Target, a DndE family protein from Erysipelotrichales: MVQRIKISNKATDYLDKMQNKLHLSSKAAILRICISLSLNDSTLLNGTFLYDNNNGFDISLDTLFGDYSVFFEGLIKNHYKKEMTDKEYVEQVIGHIERGIVILYGEFATTNTTHELIKRLVDDYR

Starting design, a 72-residue minibinder: MSAAARLRRRLRSTRRFRRPAERGGASDRALEEQILQLALWAAILDAYDDPRFKNPKREVRRQLRELRRFLR

A model of the two together, with the target as the first chain:
């Protein structure tokens, strides 16, 4: 069974702006950056960044993660140190995107080039 | 130093994952941190498809593939 997610209209606007300005080749890869940045924050998600009914960008989990699915599944499920239903996993994926895209957009808004952004992400997120 | 040069340097230090001691959470934490770091770099390089990162991109993917074996 293929699970799908939708992100908020606000997250979709951020995604589109960054992809267009920086000429990035893959929305799925950008969203994986977002999830990774969110997971670097040790704070558990204790709410959602749901700014509307999540009527924005729609993607399957298979397309979002591609060959990296086993790594993200492990990282997300172990991050919360309890068993997680499929529904809970999907909710965590969406939440990490919503938290992470705010982080990434903040870095994007203060950089002028893709190379500068990459350098900052490599330097500042261990 | 350029982003590519910095990434190449860091990839040399992550090239050999030492087998963690088989005693609980410390080894799991080290593995998770390394996977997260490589996953972030892989996503950045997949999003930014620039020929200057071709070799670092291949190496990141290779290191992730090696780490997959420890997920069992």
């Amino acid at each position: 069974m293929v699970q799908r997610i939708k992100i908020s209209n606000k997250a979709t606007d951020y995604l589109d702006k960054m992809q267009n300005k920086l000429h990035l080749s893959s929305k799925a890869a950008i969203l994986r950056i977002c999830i990774s940045l969110s997971l670097n924050d040790s704070t558990l998600l204790n709410g959602t960044f749901l700014y509307d009914n999540n009527n924005g960008f729609d993607i399957s989990l298979d397309t979002l993660f591609g060959d990296y699915s086993v790594f993200f599944e492990g990282l997300i499920k172990n991050h919360y140190k309890k068993e997680m239903t499929d529904k809970e996993y999907v909710e965590q994926v969406i939440g990490h995107i919503e938290r992470g895209i705010v982080i990434l957009y903040g870095e994007f808004a203060t950089t002028n080039t893709t190379h500068e952004l990459i350098k900052r992400l490599v330097d500042d997120y261990r | 130093m350029s982003a590519a040069a910095r990434l190449r340097r860091r990839l040399r230090s992550t090239r050999r994952f030492r087998r963690p001691a088989e005693r609980g959470g410390a080894s799991d934490r080290a593995l998770e941190e390394q996977i997260l770091q490589l996953a972030l770099w892989a996503a950045i390089l997949d999003a930014y498809d620039d020929p200057r990162f071709k070799n670092p991109k291949r190496e990141v993917r290779r290191q992730l593939r090696e780490l997959r074996r420890f997920l069992r």

The site is mostly helical. Binder helix 2 lies across hydrophobic target residues including Ile33, Phe71, Phe72 and Leu75, and makes polar contacts with Ser25, Arg32 and Tyr68. Helix 1 meets the target around Ile118 and Asp123, while helix 3 covers Tyr68, Val70 and Phe71. All structures, and all verdicts on whether binding rises, falls or holds, are computed rather than measured.

## Variant 1

Tyr48Leu with Arg61Phe leaves computed binding about level. Leu48 keeps target Ile118 but no longer reaches Leu24 or Thr114, and Phe61 packs against target Tyr68 where arginine makes a hydrogen bond. The starting design remains the parent, the best so far.

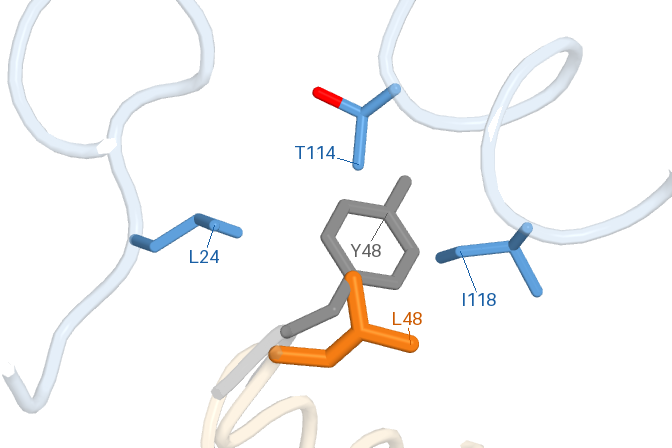
Tyr48Leu, old side chain gray and new orange, with target Leu24, Thr114 and Ile118 in blue. Throughout, dashed lines are the polar contacts of just the one model drawn; the text goes by what most predictions agree on, which may be fewer bonds.

## Variant 2

Leu36Met and Ile44Trp are predicted to impair binding severely, and no reliable complex emerges. The parent's Ile44 sits among target Ile33, Ile118 and Leu121, where tryptophan may be too large, though its effect is not isolated.

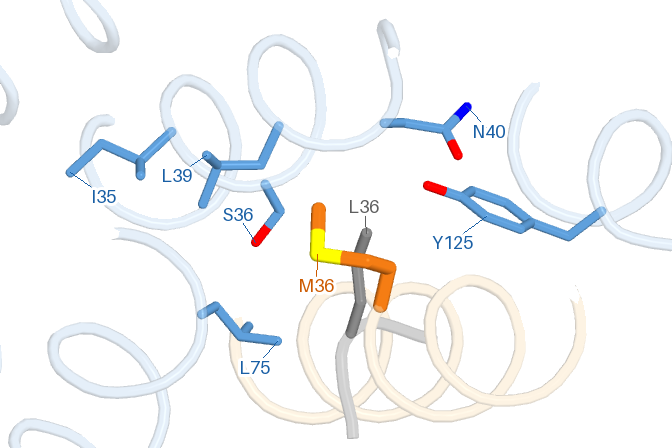
Leu36Met beside target Ser36, Leu39, Asn40 and Leu75.

## Variant 3

With Ala3Thr, Gln37Ala and Ala43Ser, computed binding goes down sharply. Ala37 loses glutamine's hydrogen bond to the target Tyr125 backbone and its contact with Arg126. Thr3 trades target Ile118 and Lys119 for Val122. These losses may outweigh the hydrogen bond that Ser43 gains to target Arg32.

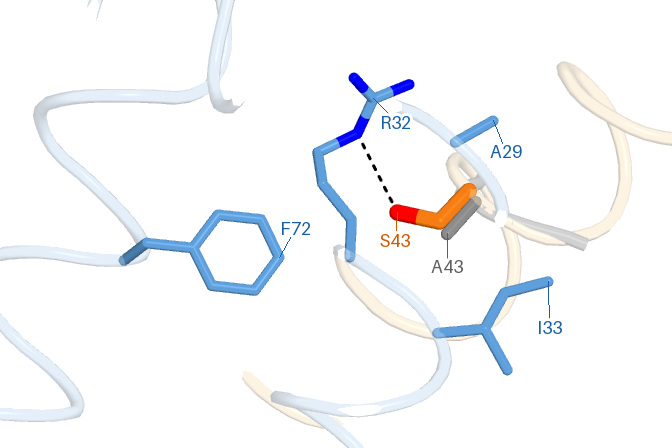
Ala43Ser near target Ala29, Arg32, Ile33 and Phe72.

## Variant 4

The combination of Arg6Tyr, Ala42Val and Ala43Met underperforms badly in silico, leaving the binder's placement uncertain. Tyrosine cannot keep Arg6's salt bridge to target Asp123, and enlarging both alanines may crowd target Tyr68, Arg32 and Ile33.

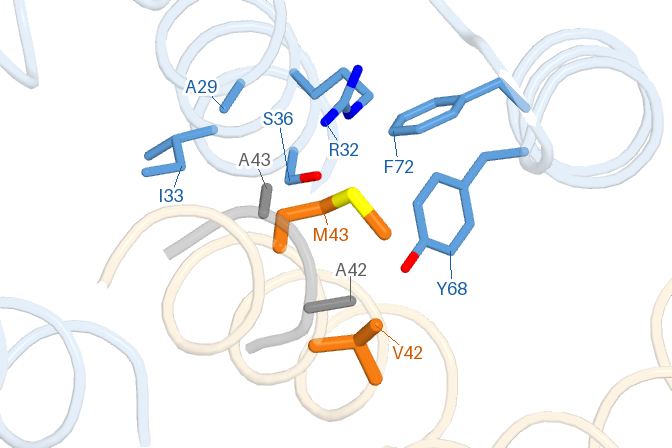
Ala43Met and Ala42Val with target Arg32, Ile33, Tyr68 and Phe72.

## Variant 5

Ala39Leu plus Tyr48Leu is predicted to improve binding. Ala39 touches only target Phe72, whereas leucine also reaches Tyr68 and Phe71. Leu48 again keeps just Ile118, and binder Arg6 loses its salt bridge. Fuller packing against the aromatic cluster is a plausible source of the gain. This variant becomes the parent.

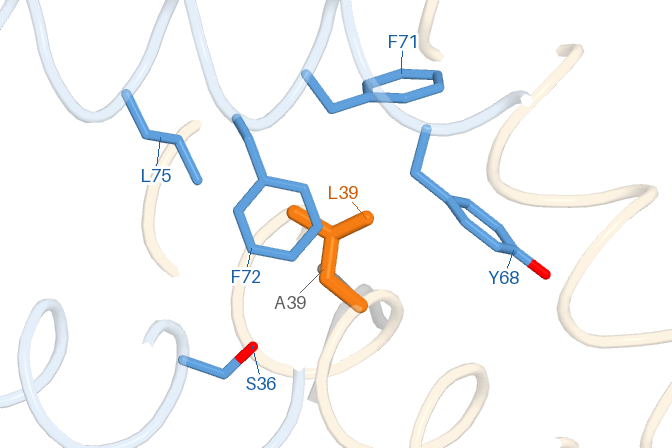
Ala39Leu among target Tyr68, Phe71, Phe72 and Leu75.

## Variant 6

Leu45Ala and Arg68Glu are predicted to diminish binding. Position 45 has no steady target contact either way, and Glu68 retains arginine's packing against target Val70 and Phe71. Binder Ala3 and Leu7 now touch that patch too, so trimming Leu45 may disturb how the binder's helices sit together.

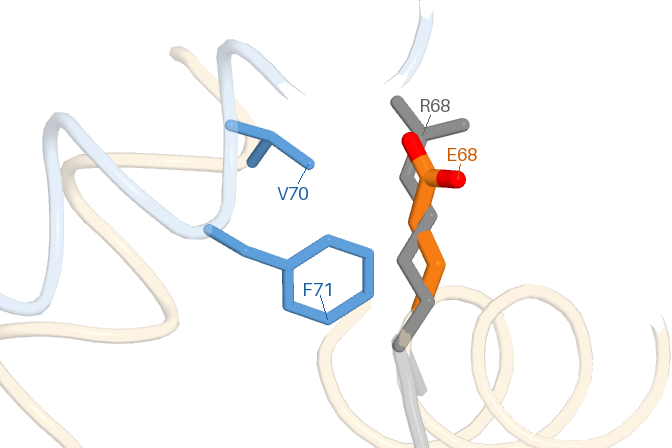
Arg68Glu against target Val70 and Phe71.

## Variant 7

Leu39Ala, Ala42Phe and Ile44Leu send computed binding far down, with no dependable pose. A ring at position 42 may collide with target Tyr68, and Leu44 may fit Ile33 and Ile118 less well, but the three effects cannot be separated.

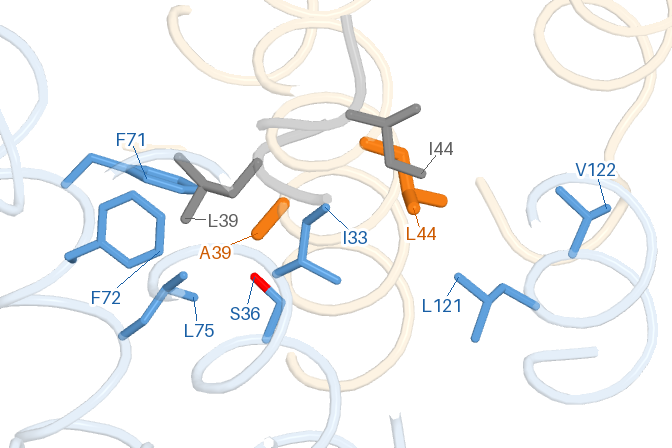
Leu39Ala and Ile44Leu with target Ile33, Phe71, Phe72 and Leu121.

## Variant 8

Ala3Ile with Arg68Glu roughly matches the parent in silico and is not kept. Ile3 rests on target His115 and Ile118, where alanine only grazes His115. Glu68 again preserves its packing, which hints that Leu45Ala is the costlier substitution in variant 6.

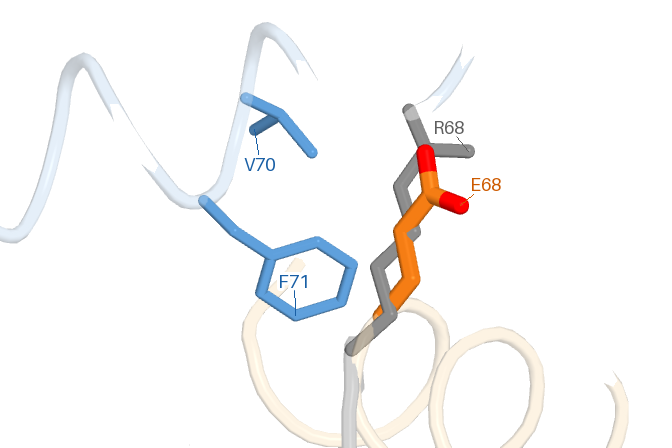
Arg68Glu next to target Val70 and Phe71.

## Variant 9

Computed binding goes down with Leu36Met and Ala43Thr. Met36 exchanges target Ser36 for Tyr125, Thr43 adds target Ala29, and binder Leu40 loses target Ile33. These modest shifts do not clearly explain the decline.

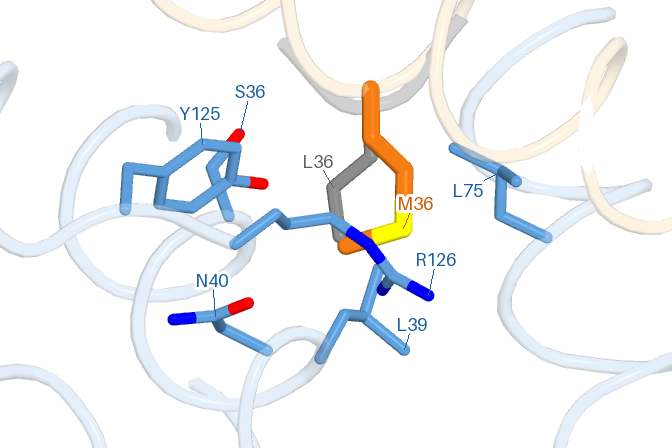
Leu36Met with target Ser36, Leu39, Asn40, Leu75 and Tyr125.

## Variant 10

Trp41Met and Asp46Ile are predicted to impair binding greatly, and the binder finds no convincing position. The parent's Asp46 forms a salt bridge with target Arg32 and a hydrogen bond with Tyr68, neither of which an isoleucine side chain can make. That is the likelier cause, although replacing Trp41 against target Val122 may contribute.

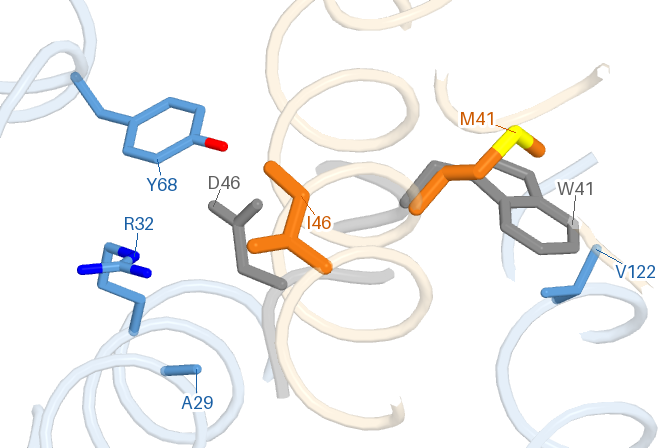
Asp46Ile and Trp41Met with target Ala29, Arg32, Tyr68 and Val122.

## Variant 11

Pairing Ile35Val with Leu39Phe underperforms heavily in silico and yields no trustworthy complex. Both positions touch target Phe71 in the parent. Phenylalanine may overfill the aromatic cluster, while valine may fall short of it.

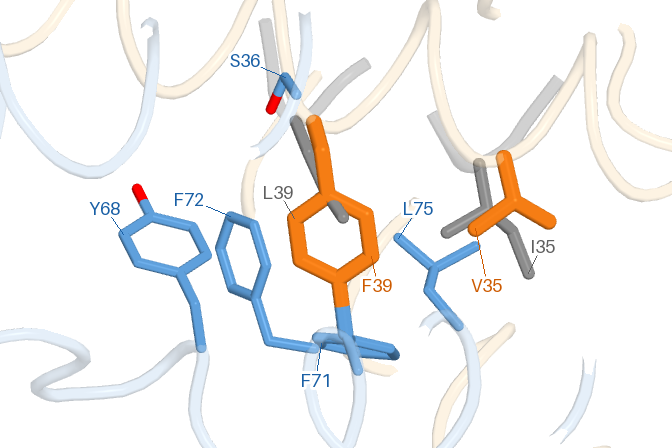
Leu39Phe and Ile35Val facing target Tyr68, Phe71, Phe72 and Leu75.

## Variant 12

Leu39Val, Ala43Val and Leu71Phe make little difference to predicted binding, although the pose shifts. Val39 swaps target Tyr68 for Leu75, while Val43 picks up Tyr68 and Phe72, perhaps compensating. Binder residue 71 stays on target Phe71. The parent is unchanged.

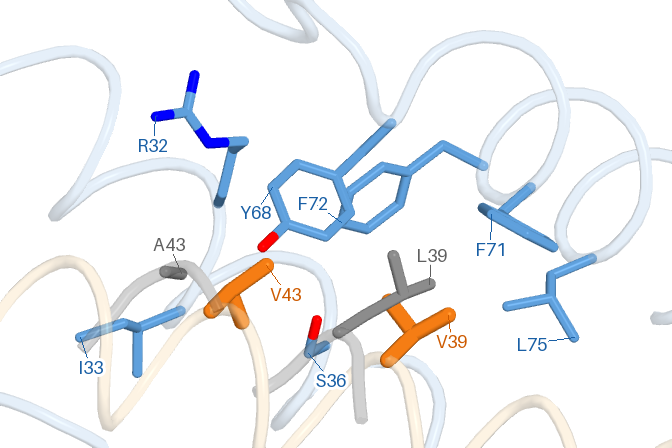
Leu39Val and Ala43Val with target Arg32, Tyr68, Phe72 and Leu75.

## Variant 13

Leu39Phe, Leu40Phe and Asp49Thr are predicted to diminish binding drastically, with no settled pose. The parent's Leu40 is already surrounded by target Ile33, Ser36, Leu37 and Tyr125, so adjacent rings may not fit. Asp49, which touches target Ser25, could also matter.

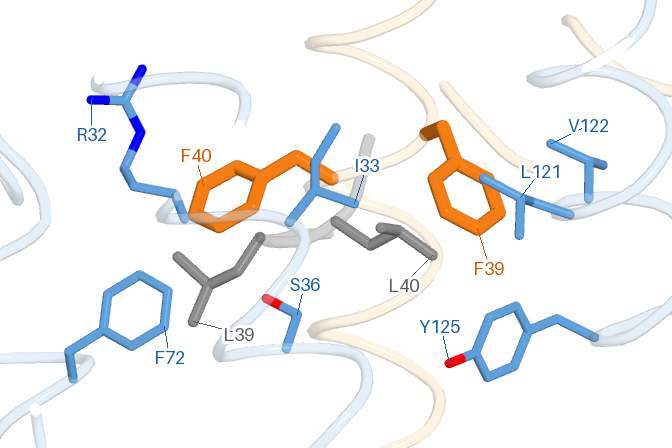
Leu40Phe and Leu39Phe near target Ile33, Ser36, Phe72 and Tyr125.

## Variant 14

With Arg10Phe, Pro20Arg and Leu39Ala, computed binding goes up. The substituted positions offer no explanation: Phe10 gives up target Val122 and Asp123, position 20 stays off the interface, and Ala39 keeps only target Phe72. Elsewhere, binder Arg6 and Arg61 gain salt bridges to target Asp123 and Asp67, so the benefit may be indirect. All three substitutions enter the new parent.

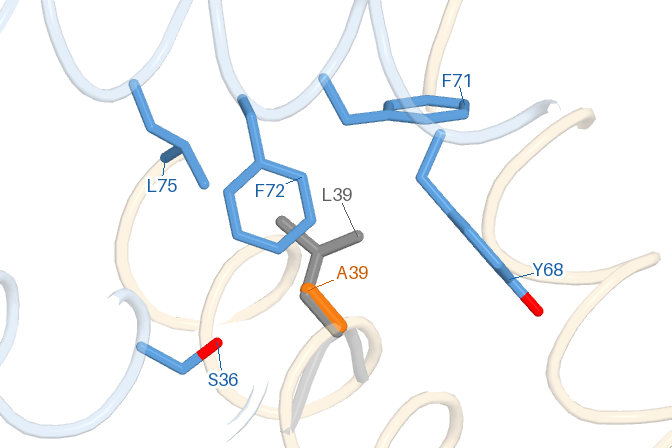
Leu39Ala beside target Tyr68, Phe71, Phe72 and Leu75.

## Variant 15

Ala3Ile, Ala39Leu and Ala43Ser are predicted to boost binding. Ile3 turns glancing contacts into packing against target His115, Ile118 and Lys119, and Leu39 regains target Tyr68 and Phe71. Ser43 keeps alanine's neighbours, while binder Gln37 gains a hydrogen bond to the target Tyr125 backbone. Added hydrophobic contact probably helps, though no substitution is isolated. All three are carried forward.

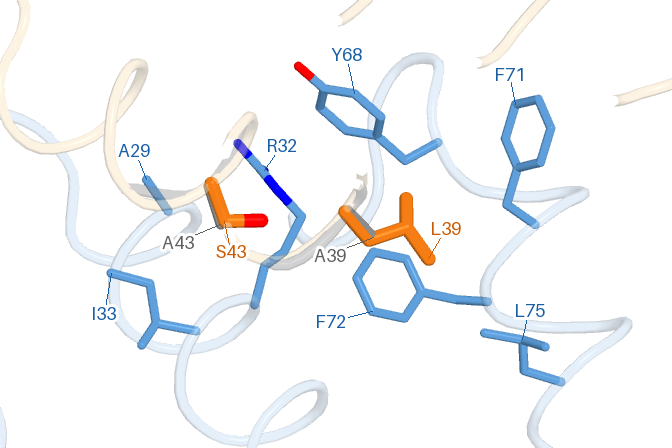
Ala39Leu and Ala43Ser with target Arg32, Ile33, Tyr68, Phe71 and Phe72.

## Variant 16

The set Ile3Arg, Gln37Met and Asp46Glu underperforms in silico. Arg3 retains only target His115, and Met37 loses target Tyr125 and Arg126. Glu46 preserves aspartate's polar contacts, so the cost more plausibly lies at positions 3 and 37.

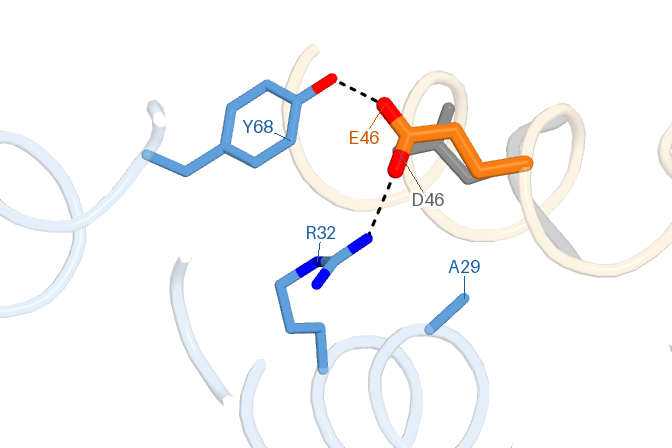
Asp46Glu with target Ala29, Arg32 and Tyr68.

## Variant 17

After Leu31Ile, Leu36Gly and Leu71Phe, computed binding holds about steady, and the parent stays. Position 31 remains off the interface. Gly36 sheds most of leucine's packing, while the binder's Phe71 extends from target Phe71 to Gly74 and Leu75, possibly offsetting that loss.

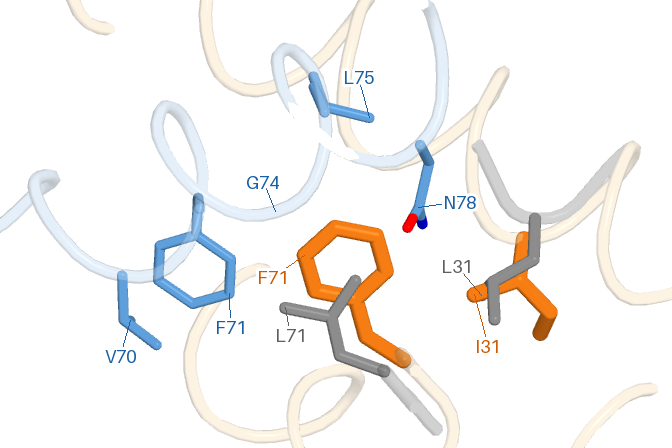
Leu71Phe and Leu31Ile with target Phe71, Gly74, Leu75 and Asn78.

## Final design

The best design is variant 15, predicted to bind far better than the start. It carries Ala3Ile, Arg10Phe, Pro20Arg, Ala39Leu, Ala43Ser and Tyr48Leu.

Final sequence: MSIAARLRRFLRSTRRFRRRAERGGASDRALEEQILQLLLWASILDALDDPRFKNPKREVRRQLRELRRFLR

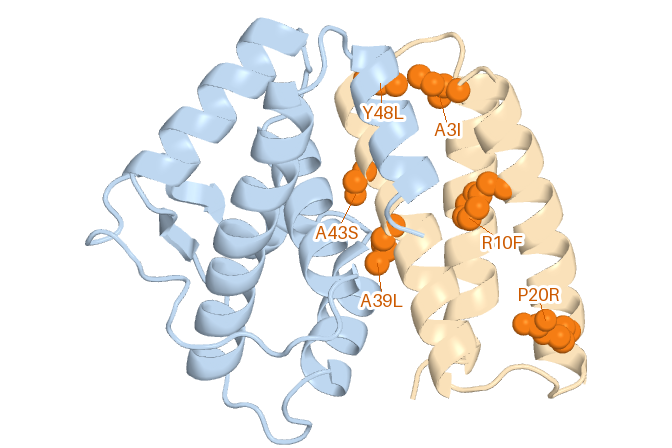
The final complex, target pale blue and binder pale orange, with side chains that differ from the start as orange spheres.

The predictions favor aliphatic side chains against the target's Tyr68, Phe71 and Phe72 cluster, supplied by binder Ile35, Leu39 and Leu64. Position 39 also accommodates alanine or valine in some combinations. Binder Ile3, Ile44 and Leu48 cover a second hydrophobic patch around target Ile118.

Among polar contacts, the favored designs keep an acid at binder position 46 for target Arg32 and Tyr68, and glutamine at 37 near the Tyr125 backbone. Arginines at 6 and 61 face target Asp123 and Asp67.

The predictions also favor small residues at binder positions 42 and 43. They argue against a hydrophobic residue at 46 and against aromatic rings at 39, 40, 42 or 44, although each of these warnings comes from variants with several substitutions.